# Side-chain changes in a minibinder against a bacterial FHA domain-containing protein

The target is an FHA domain-containing protein from bacteria.

Target sequence: MVMSLRVGHRRYVLAYGLNTIGRDPEPTVCLNDSSVSRAHARITIKDGQATVEDLQSKNGTTVQNQPIDGPTVLADGDEIEFGHVKSWFIIEASDDPPTTTHL

Starting minibinder: QTLKERLGKLEEAAQEDRNEYVLLANKLQYDLMKKFDGDEKKIREAYLKAAEEIVKKKGYKDPELVLKAFERRFEDMIKAGGFKPSFFPGFYNQ

In silico complex, binder last:
């Protein structure tokens, strides 16, 4: 099972545990848009689920067009907006989690 | 090609490298959790050793940065609550 964010044509695979979303060069997901705060939001993957929370961003975070003010559980296909940047939370079934390596 | 097109291609290549090592880290954490039944010390030792080997083999553009990213992913998992079967998507108590 692979969880990701889709932003336009780009796909950001999410790590187990904490994923920081922001404009800063070092967040787990770097969104280069002036409406996105440097440390804007966090998606946590644990307990078989994903939750998003806003990190007191300047322009806020929405899920399915509703502003969030605390940890919010994500469902497959949910639209998440970080400032003015639209994204979609995607869950993909996989028989073998790493499918692109031949170590 | 224009400067904008060249920069876009470079960003896409970096994006694919990021997605690859995140997928590898996720699988490694999952496999080691199963192997060591949540023993964090054993998992950490095996994970860091495997991460070093992956970085040596894959030929990443910046191998030190990728190794630090593997370490960051492990610490982020610990901060989220550590290694339990129920913490992994699609993995439940046996």
């Amino acid at each position: 099972m692979v969880m990701s964010l889709r932003v336009g044509h780009r796909r950001y695979v999410l790590a187990y545990g904490l994923n920081t979303i922001g404009r800063d060069p070092e967040p787990t997901v770097c969104l280069n848009d002036s409406s996105v705060s440097r440390a804007h939001a966090r998606i946590t993957i644990k307990d078989g689920q994903a939750t998003v929370e806003d990190l007191q961003s300047k322009n806020g975070t929405t899920v399915q067009n509703q502003p969030i003010d605390g940890p919010t559980v994500l469902a497959d296909g949910d639209e998440i907006e970080f400032g003015h940047v639209k994204s979609w939370f995607i869950i993909e079934a996989s028989d073998d989690p790493p499918t692109t390596t031949h170590l | 090609q224009t400067l904008k097109e060249r920069l876009g291609k470079l960003e896409e290549a970096a994006q694919e490298d990021r997605n690859e090592y995140v997928l590898l880290a996720n699988k490694l954490q999952y496999d080691l959790m199963k192997k060591f039944d949540g023993d964090e010390k054993k998992i950490r030792e095996a994970y860091l050793k495997a991460a070093e080997e992956i970085v040596k083999k894959k030929g990443y553009k910046d191998p030190e940065l990728v190794l630090k990213a593997f370490e960051r992913r492990f610490e982020d998992m610990i901060k989220a609550g550590g290694f339990k079967p129920s913490f992994f998507p699609g993995f439940y108590n046996q």

All structures and binding outcomes described here are computed predictions rather than measurements.

## Round 1: p.Glu20Asp + p.Pro89Lys

With p.Glu20Asp + p.Pro89Lys, predicted affinity rises over the starting sequence, and this variant becomes the working design. Binder position 20, in helix 1, has no lasting target contact as either residue. In helix 4, Pro89 rests against target Tyr16, whereas Lys89 only grazes target Asp47 and Gly48. Nearby, binder Ser86 and Phe87 gain hydrogen bonds to Asp47, and Phe87 now lies against Tyr16. Removing the rigid proline may let this segment settle more closely, although neither change is tested alone.

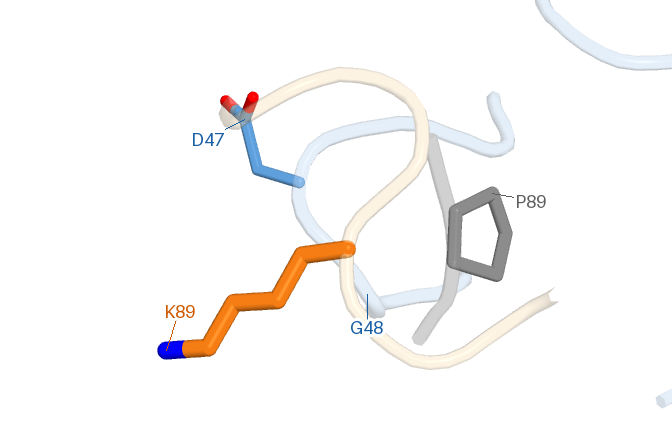
The p.Pro89Lys site near target Asp47 and Gly48, with the old binder laid onto the new pose; in the close-ups the old side chain is gray, the new one orange and target residues blue. The close-ups each come from a single predicted structure, whose polar contacts are dashed; the text follows the consensus of the predictions, so the two can differ.

## Round 2: p.Asp76Asn + p.Phe91Val

The predicted outcome of p.Asp76Asn + p.Phe91Val, relative to the working design, is a large loss. Binder position 76, in helix 3, still touches target Leu18 but loses its backbone hydrogen bond to it. In helix 4, Phe91 contacts target Met1, Met3, Tyr16 and Ile45 and bonds to the Met1 backbone; Val91 retains only Tyr16. Valine is probably too small to span this hydrophobic patch, but either change could contribute.

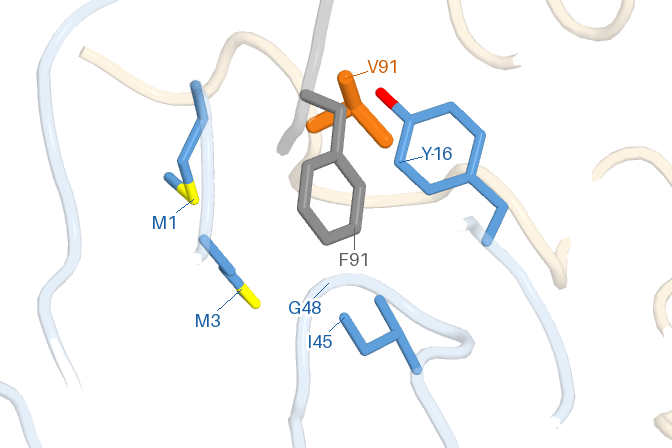
The p.Phe91Val site with target Met1, Met3, Tyr16, Ile45 and Gly48.

## Round 3: p.Asn19Tyr

For p.Asn19Tyr, the computed verdict is that binding worsens greatly. Binder Asn19, in helix 1, hydrogen-bonds to the backbone of target Arg11 and Val13 and sits against Val13. With tyrosine, the binder cannot be placed reliably on the target. A small amide can both donate and accept hydrogen bonds along a strand edge, and a bulky ring presumably neither fits nor replaces them.

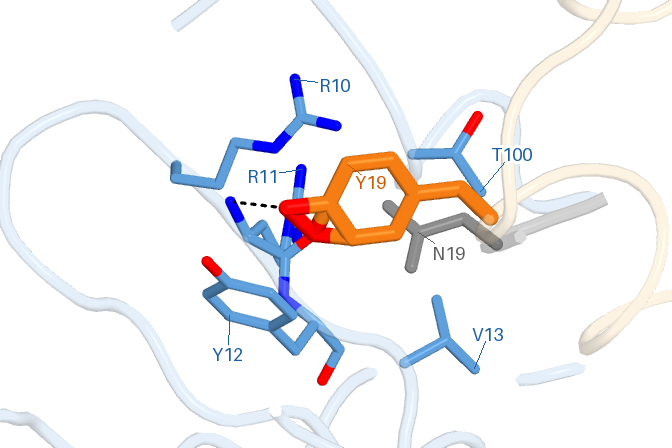
The p.Asn19Tyr site with target Arg10, Arg11, Tyr12, Val13 and Thr100.

## Round 4: p.Arg18Glu + p.Arg72Lys

The pair p.Arg18Glu + p.Arg72Lys seems to hurt predicted binding. Binder Arg18, in helix 1, lightly contacts target Tyr12 and Thr28, while Glu18 holds no stable contact. In helix 3, the salt bridge from binder Arg72 to target Glu26 fades to a marginal touch with lysine. Both positions lose contact, so the cost cannot be assigned to one.

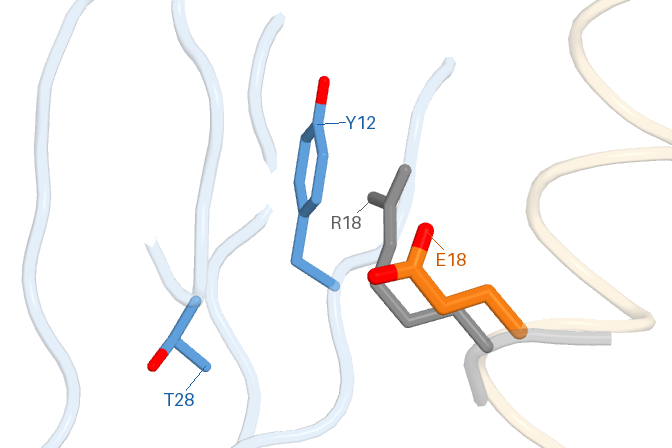
The p.Arg18Glu site with target Tyr12 and Thr28.

## Round 5: p.Ala80Trp + p.Gly90Glu

The prediction flags p.Ala80Trp + p.Gly90Glu as a large possible loss of affinity. Binder Ala80, in helix 3, lies against target Gly17 and Leu18, with its backbone bonded to target Lys46. Binder Gly90, in helix 4, just reaches target Met1. The variant has no dependable bound arrangement. Both changes add bulk where the chains approach each other, so crowding at either site is plausible.

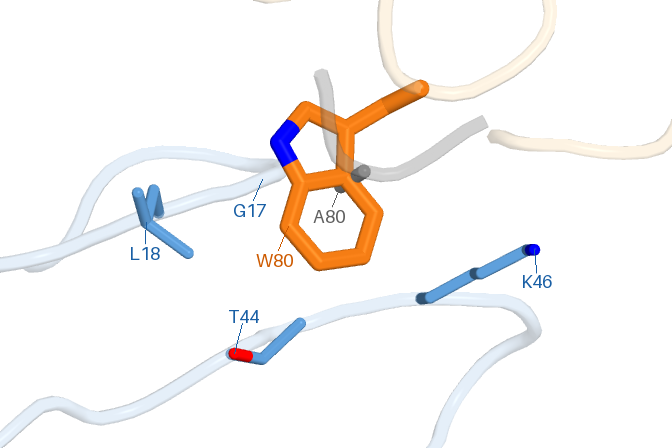
The p.Ala80Trp site with target Gly17, Leu18, Thr44 and Lys46.

## Round 6: p.Phe87Leu

In the p.Phe87Leu variant, modelled recognition of the target is poorer. Binder Phe87, in helix 4, contacts target Tyr16 and Lys46 while its backbone hydrogen-bonds to target Asp47. Leucine keeps only the Lys46 contact. Hydrophobicity alone appears insufficient: the flat phenyl ring may both reach Tyr16 and hold the binder backbone in position.

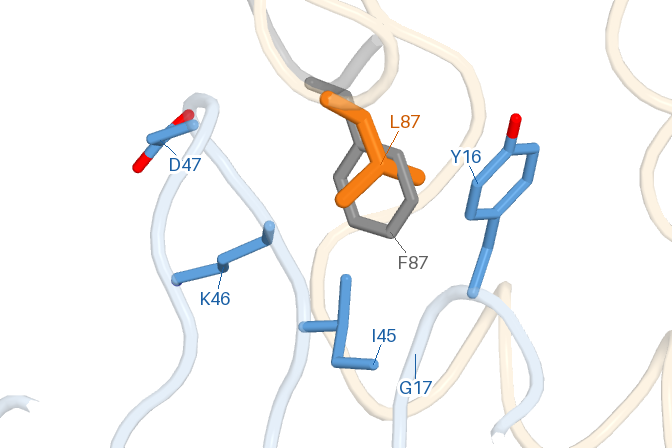
The p.Phe87Leu site with target Tyr16, Gly17, Ile45, Lys46 and Asp47.

## Round 7: p.Glu12Ile + p.Asn26Ala

With p.Glu12Ile + p.Asn26Ala, predicted affinity falls sharply. Both positions are in binder helix 1. Glu12 has no persistent target contact, but Asn26 hydrogen-bonds to the backbone of target Leu14 and Tyr16 and nestles against Ala15 and Tyr16. The variant's placement on the target is uncertain. Alanine has no amide to make those bonds, which makes it the likelier cause, though it is not isolated.

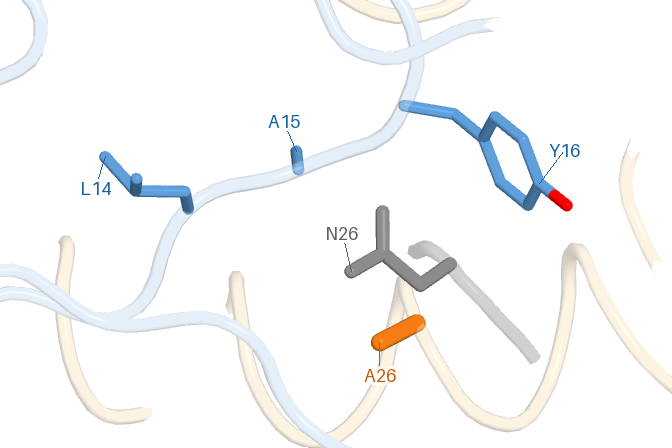
The p.Asn26Ala site with target Leu14, Ala15 and Tyr16.

## Round 8: p.Glu11Thr

The predicted outcome of p.Glu11Thr is a wash, and the change is not kept. Binder Glu11, in helix 1, forms a salt bridge with target Arg10, which the short, neutral threonine only brushes. Elsewhere, binder Leu65 and Arg72 gain contacts with target Glu26 and Pro27, respectively, while binder Asp76 loses its backbone bond to target Leu18. The salt bridge is either worth little or offset by these adjustments.

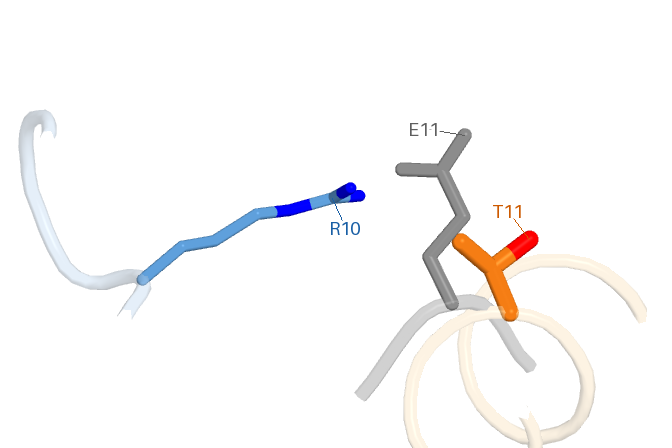
The p.Glu11Thr site with target Arg10.

## Round 9: p.Leu23Arg + p.Met77Leu

For p.Leu23Arg + p.Met77Leu, the computed verdict is weaker binding. Binder Leu23, in helix 1, covers target Val2 and Val13. Arginine gives up Val2 and brings a positive charge near target Arg11. Binder position 77, in helix 3, makes only glancing contact before and after. The binder shifts, and its Asp76 and Lys79 leave target Leu18. Charge repulsion beside a hydrophobic patch is a reasonable explanation, though the leucine may contribute.

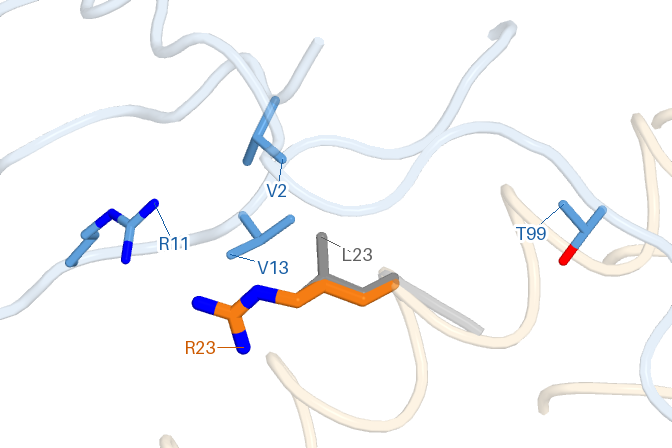
The p.Leu23Arg site with target Val2, Arg11, Val13 and Thr99.

## Round 10: p.Val22Ile

The change p.Val22Ile seems not to matter for predicted binding and is not retained. Either residue, at this position in binder helix 1, sits against target Val13 and Ala15. Both are branched and hydrophobic, and the extra carbon apparently fits without finding a new partner.

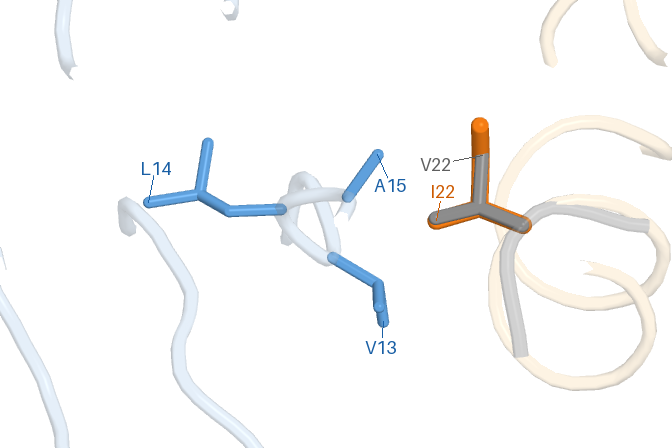
The p.Val22Ile site with target Val13, Leu14 and Ala15.

## Round 11: p.Arg72Lys + p.Asp76Trp

The prediction marks p.Arg72Lys + p.Asp76Trp as a steep possible drop in affinity. Binder Lys72 fails to preserve the salt bridge to target Glu26. Binder Trp76 touches target Gly17 and Leu18 but lacks the backbone bond that aspartate makes to Leu18. Binder Lys79 also loses Leu18, and binder Ala80 loses both Gly17 and Leu18. The large indole may prop helix 3 away from the target, although its effect is not separated from that of the lysine.

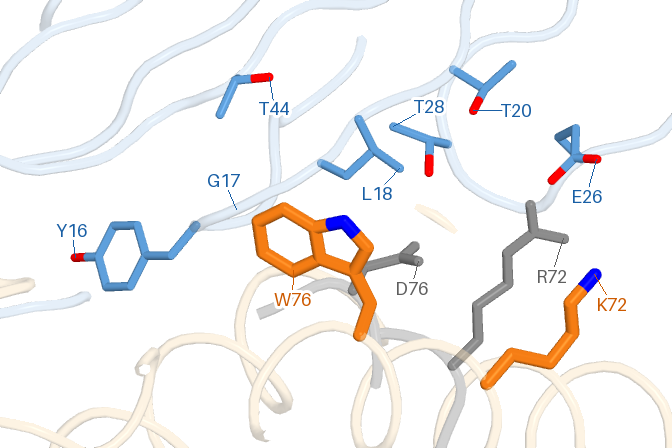
The p.Asp76Trp and p.Arg72Lys sites with target Tyr16, Gly17, Leu18, Thr20, Glu26, Thr28 and Thr44.

## Round 12: p.Phe87Tyr + p.Phe91Leu

With p.Phe87Tyr + p.Phe91Leu, the target is predicted to be recognized less well. Binder Tyr87 contacts target Lys46 and Asp47 but loses Tyr16 and the backbone bonds to Asp47. Binder Leu91 keeps target Tyr16 and the backbone bond to Met1, yet no longer fills the space against Met1, Met3 and Ile45. Binder Asp76 also disengages from target Leu18. Even these conservative replacements appear to fit less well, though their shares are unknown.

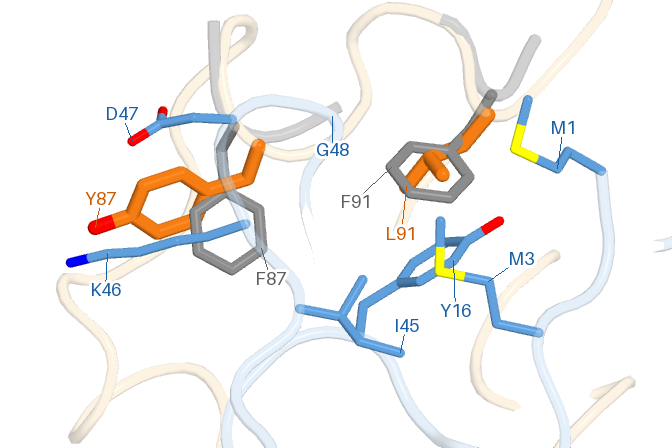
The p.Phe91Leu and p.Phe87Tyr sites with target Met1, Met3, Tyr16, Ile45, Lys46, Asp47 and Gly48.

## Round 13: p.Glu12Lys + p.Ala80Glu

With p.Glu12Lys + p.Ala80Glu, predicted affinity is about level, so the working design stands. Binder Lys12 gains a faint contact with target Arg10. Binder Glu80 remains against target Gly17 and Leu18, exchanging the bond to Lys46 for one to the Leu18 backbone. The binder shifts: its Asp76 and Lys79 leave Leu18, while its Gln29 and Arg73 engage target Tyr16 and its Phe91 reaches Lys46. Position 80 can therefore accommodate a longer, flexible side chain, apparently through offsetting gains and losses.

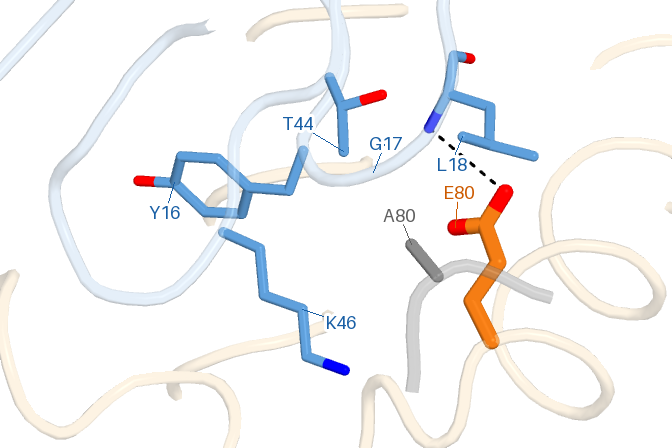
The p.Ala80Glu site with target Tyr16, Gly17, Leu18, Thr44 and Lys46.

## Round 14: p.Asp76Gly + p.Phe87Gly

The predicted outcome of p.Asp76Gly + p.Phe87Gly is a heavy loss. Binder Gly76 loses the backbone bond to target Leu18 and only skims Gly17 and Leu18. Binder Gly87 makes backbone hydrogen bonds to target Tyr16 and Asp47, but the ring contacts are gone. Binder Asn26, Ala80 and Ser86 lose contacts too. Glycine removes side-chain surface and tends to destabilize helices, and either effect could operate at both sites.

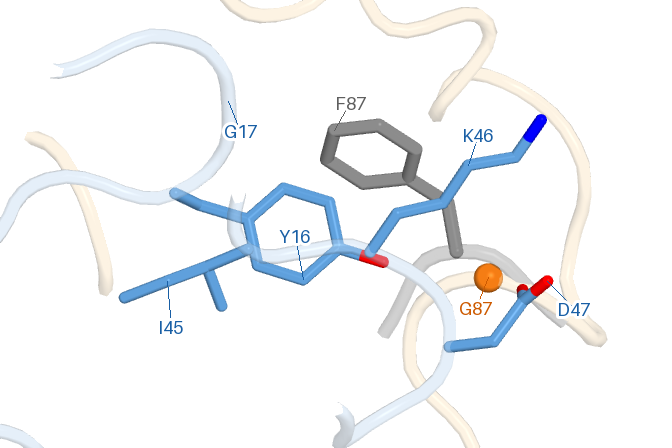
The p.Phe87Gly site with target Tyr16, Gly17, Ile45, Lys46 and Asp47.

## Round 15: p.Phe83Pro

For p.Phe83Pro, the computed verdict is improved binding, and the change joins the working design. Position 83, in the binder loop between helices 3 and 4, has no sustained target contact as either residue. Binder Ala80, Ser86 and Phe91 actually lose hydrogen bonds, so the contacts do not explain the gain. Proline may stiffen the loop in a useful shape, but that is conjecture.

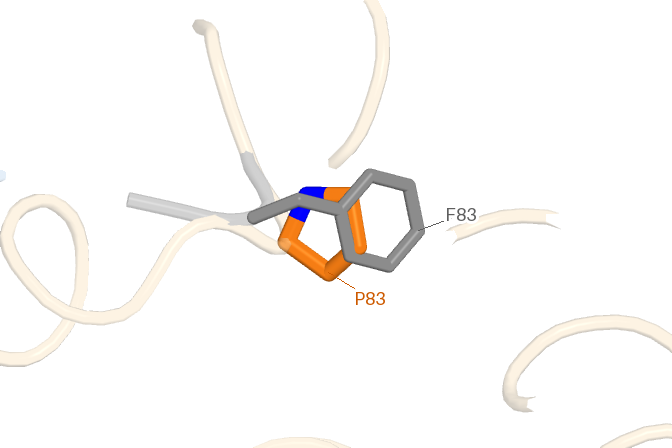
The p.Phe83Pro site, with no target residue close enough to be drawn.

## Round 16: p.Gln1Phe + p.Arg72Asn

The pair p.Gln1Phe + p.Arg72Asn appears to make little difference to predicted binding and is set aside. The binder's first residue makes no regular target contact in either form. Binder Asn72 loses the salt bridge to target Glu26, while binder Phe91 regains its backbone bond to target Met1 and touches Lys46. The bridge seems dispensable here, which suggests that the losses in rounds 4 and 11 owe more to the changes accompanying Lys72.

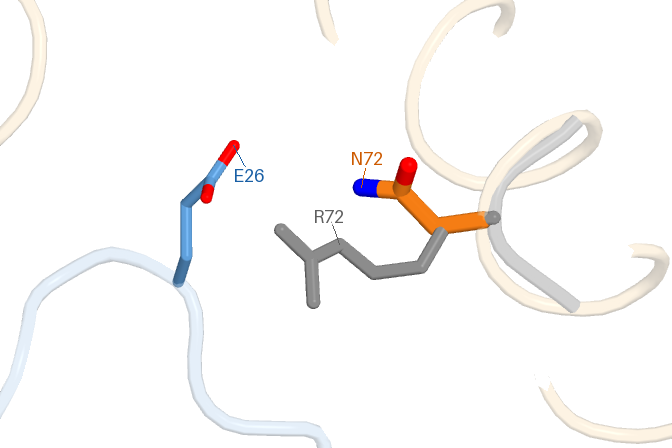
The p.Arg72Asn site with target Glu26.

## Round 17: p.Asp76Asn

The prediction flags p.Asp76Asn as a possible affinity loss. Like aspartate, binder Asn76 touches target Leu18 and bonds to its backbone, and binder Arg73 and Phe91 even gain contacts. The contacts thus leave the result unexplained. Since the side chains are similar in size, the negative charge may matter. This change may also account for part of the loss in round 2.

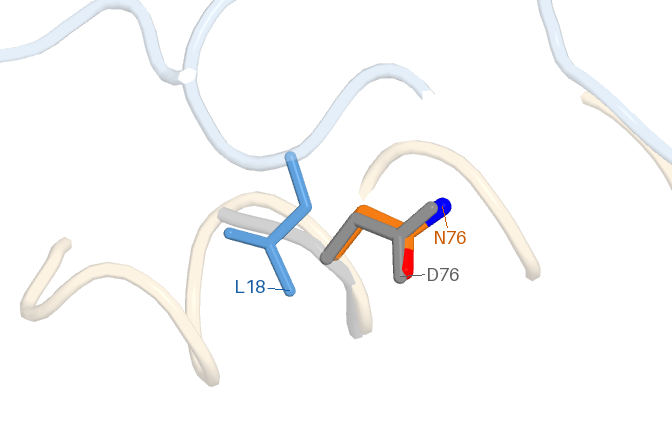
The p.Asp76Asn site with target Leu18.

## Round 18: p.Arg72Lys + p.Phe87His

In the p.Arg72Lys + p.Phe87His variant, modelled recognition of the target declines. Binder Lys72 again makes only slight contact with target Glu26. Binder His87 keeps target Lys46 but loses Tyr16, Gly17 and the backbone bond to Asp47, and binder Lys89 loses a backbone bond to target Gly48. Bonds regained by binder Ser86 and Phe91 do not appear to compensate. Given rounds 6 and 16, the smaller, more polar histidine ring is the likelier cause.

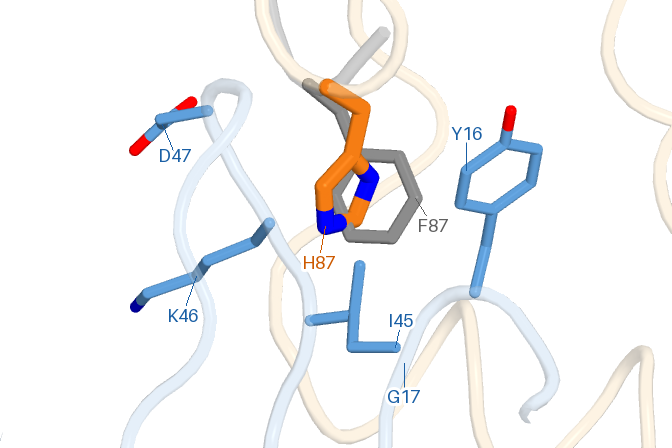
The p.Phe87His site with target Tyr16, Gly17, Ile45, Lys46 and Asp47.

## Round 19: p.Arg73Met + p.Lys79Ile

With p.Arg73Met + p.Lys79Ile, predicted affinity increases, and both helix 3 changes enter the working design. Binder Arg73 hovers at the edge of contact with target Ala15, Tyr16, Leu18, Asn19 and Thr28, whereas methionine settles against Ala15. Binder Ile79 contacts target Leu18, as lysine does. Binder Phe91 trades target Met3 for Lys46, and binder Lys89 loses its bond to Gly48. Nonpolar side chains probably suit Ala15 and Leu18 better than charged ones, though neither change can be credited alone.

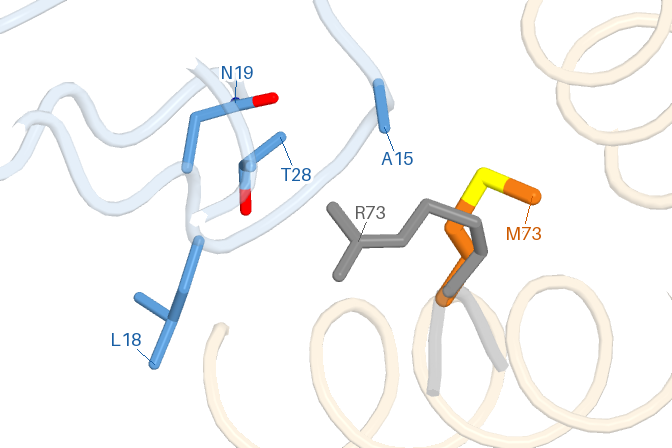
The p.Arg73Met site with target Ala15, Leu18, Asn19 and Thr28.

## The resulting design and what the target favors

The best design carries p.Glu20Asp + p.Arg73Met + p.Lys79Ile + p.Phe83Pro + p.Pro89Lys. It is predicted to bind far better than the starting sequence, with a confidently modelled interface.

Final minibinder: QTLKERLGKLEEAAQEDRNDYVLLANKLQYDLMKKFDGDEKKIREAYLKAAEEIVKKKGYKDPELVLKAFERMFEDMIIAGGPKPSFFKGFYNQ

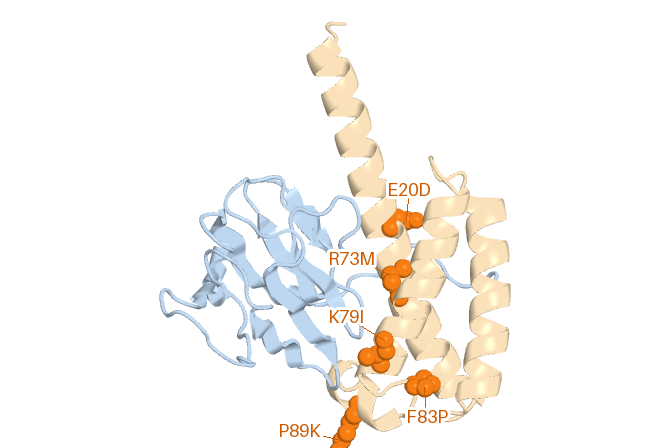
The whole final complex, with the target pale blue, the binder pale orange and side chains that differ from the start as orange spheres.

In binder helix 1, the predictions favor small amides at Asn19 and Asn26, which bond to the target backbone between Arg11 and Tyr16; the evidence is most direct for Asn19. Binder Gln15 and Arg18 add further bonds to the target backbone. Valine or isoleucine at position 22 and leucine at 23 cover the hydrophobic surface around target Val13.

In helix 3, the predictions favor aspartate at 76 beside target Leu18, with nonpolar Met73 and Ile79 facing target Ala15 and Leu18. Position 80 accepts alanine or, with a shift, glutamate. Proline is preferred at loop position 83. In helix 4, phenylalanines at 87 and 91 engage target Tyr16 and the stretch from Ile45 to Gly48, and every variant replacing either is predicted to bind less well.

The salt bridges to target Arg10 and Glu26 appear expendable. The predictions disfavor bulk at binder position 19 and, on the evidence of paired changes, tryptophan at 76 or 80, glycine at 76 or 87, loss of the amide at 26, and a positive charge at 23 beside target Arg11.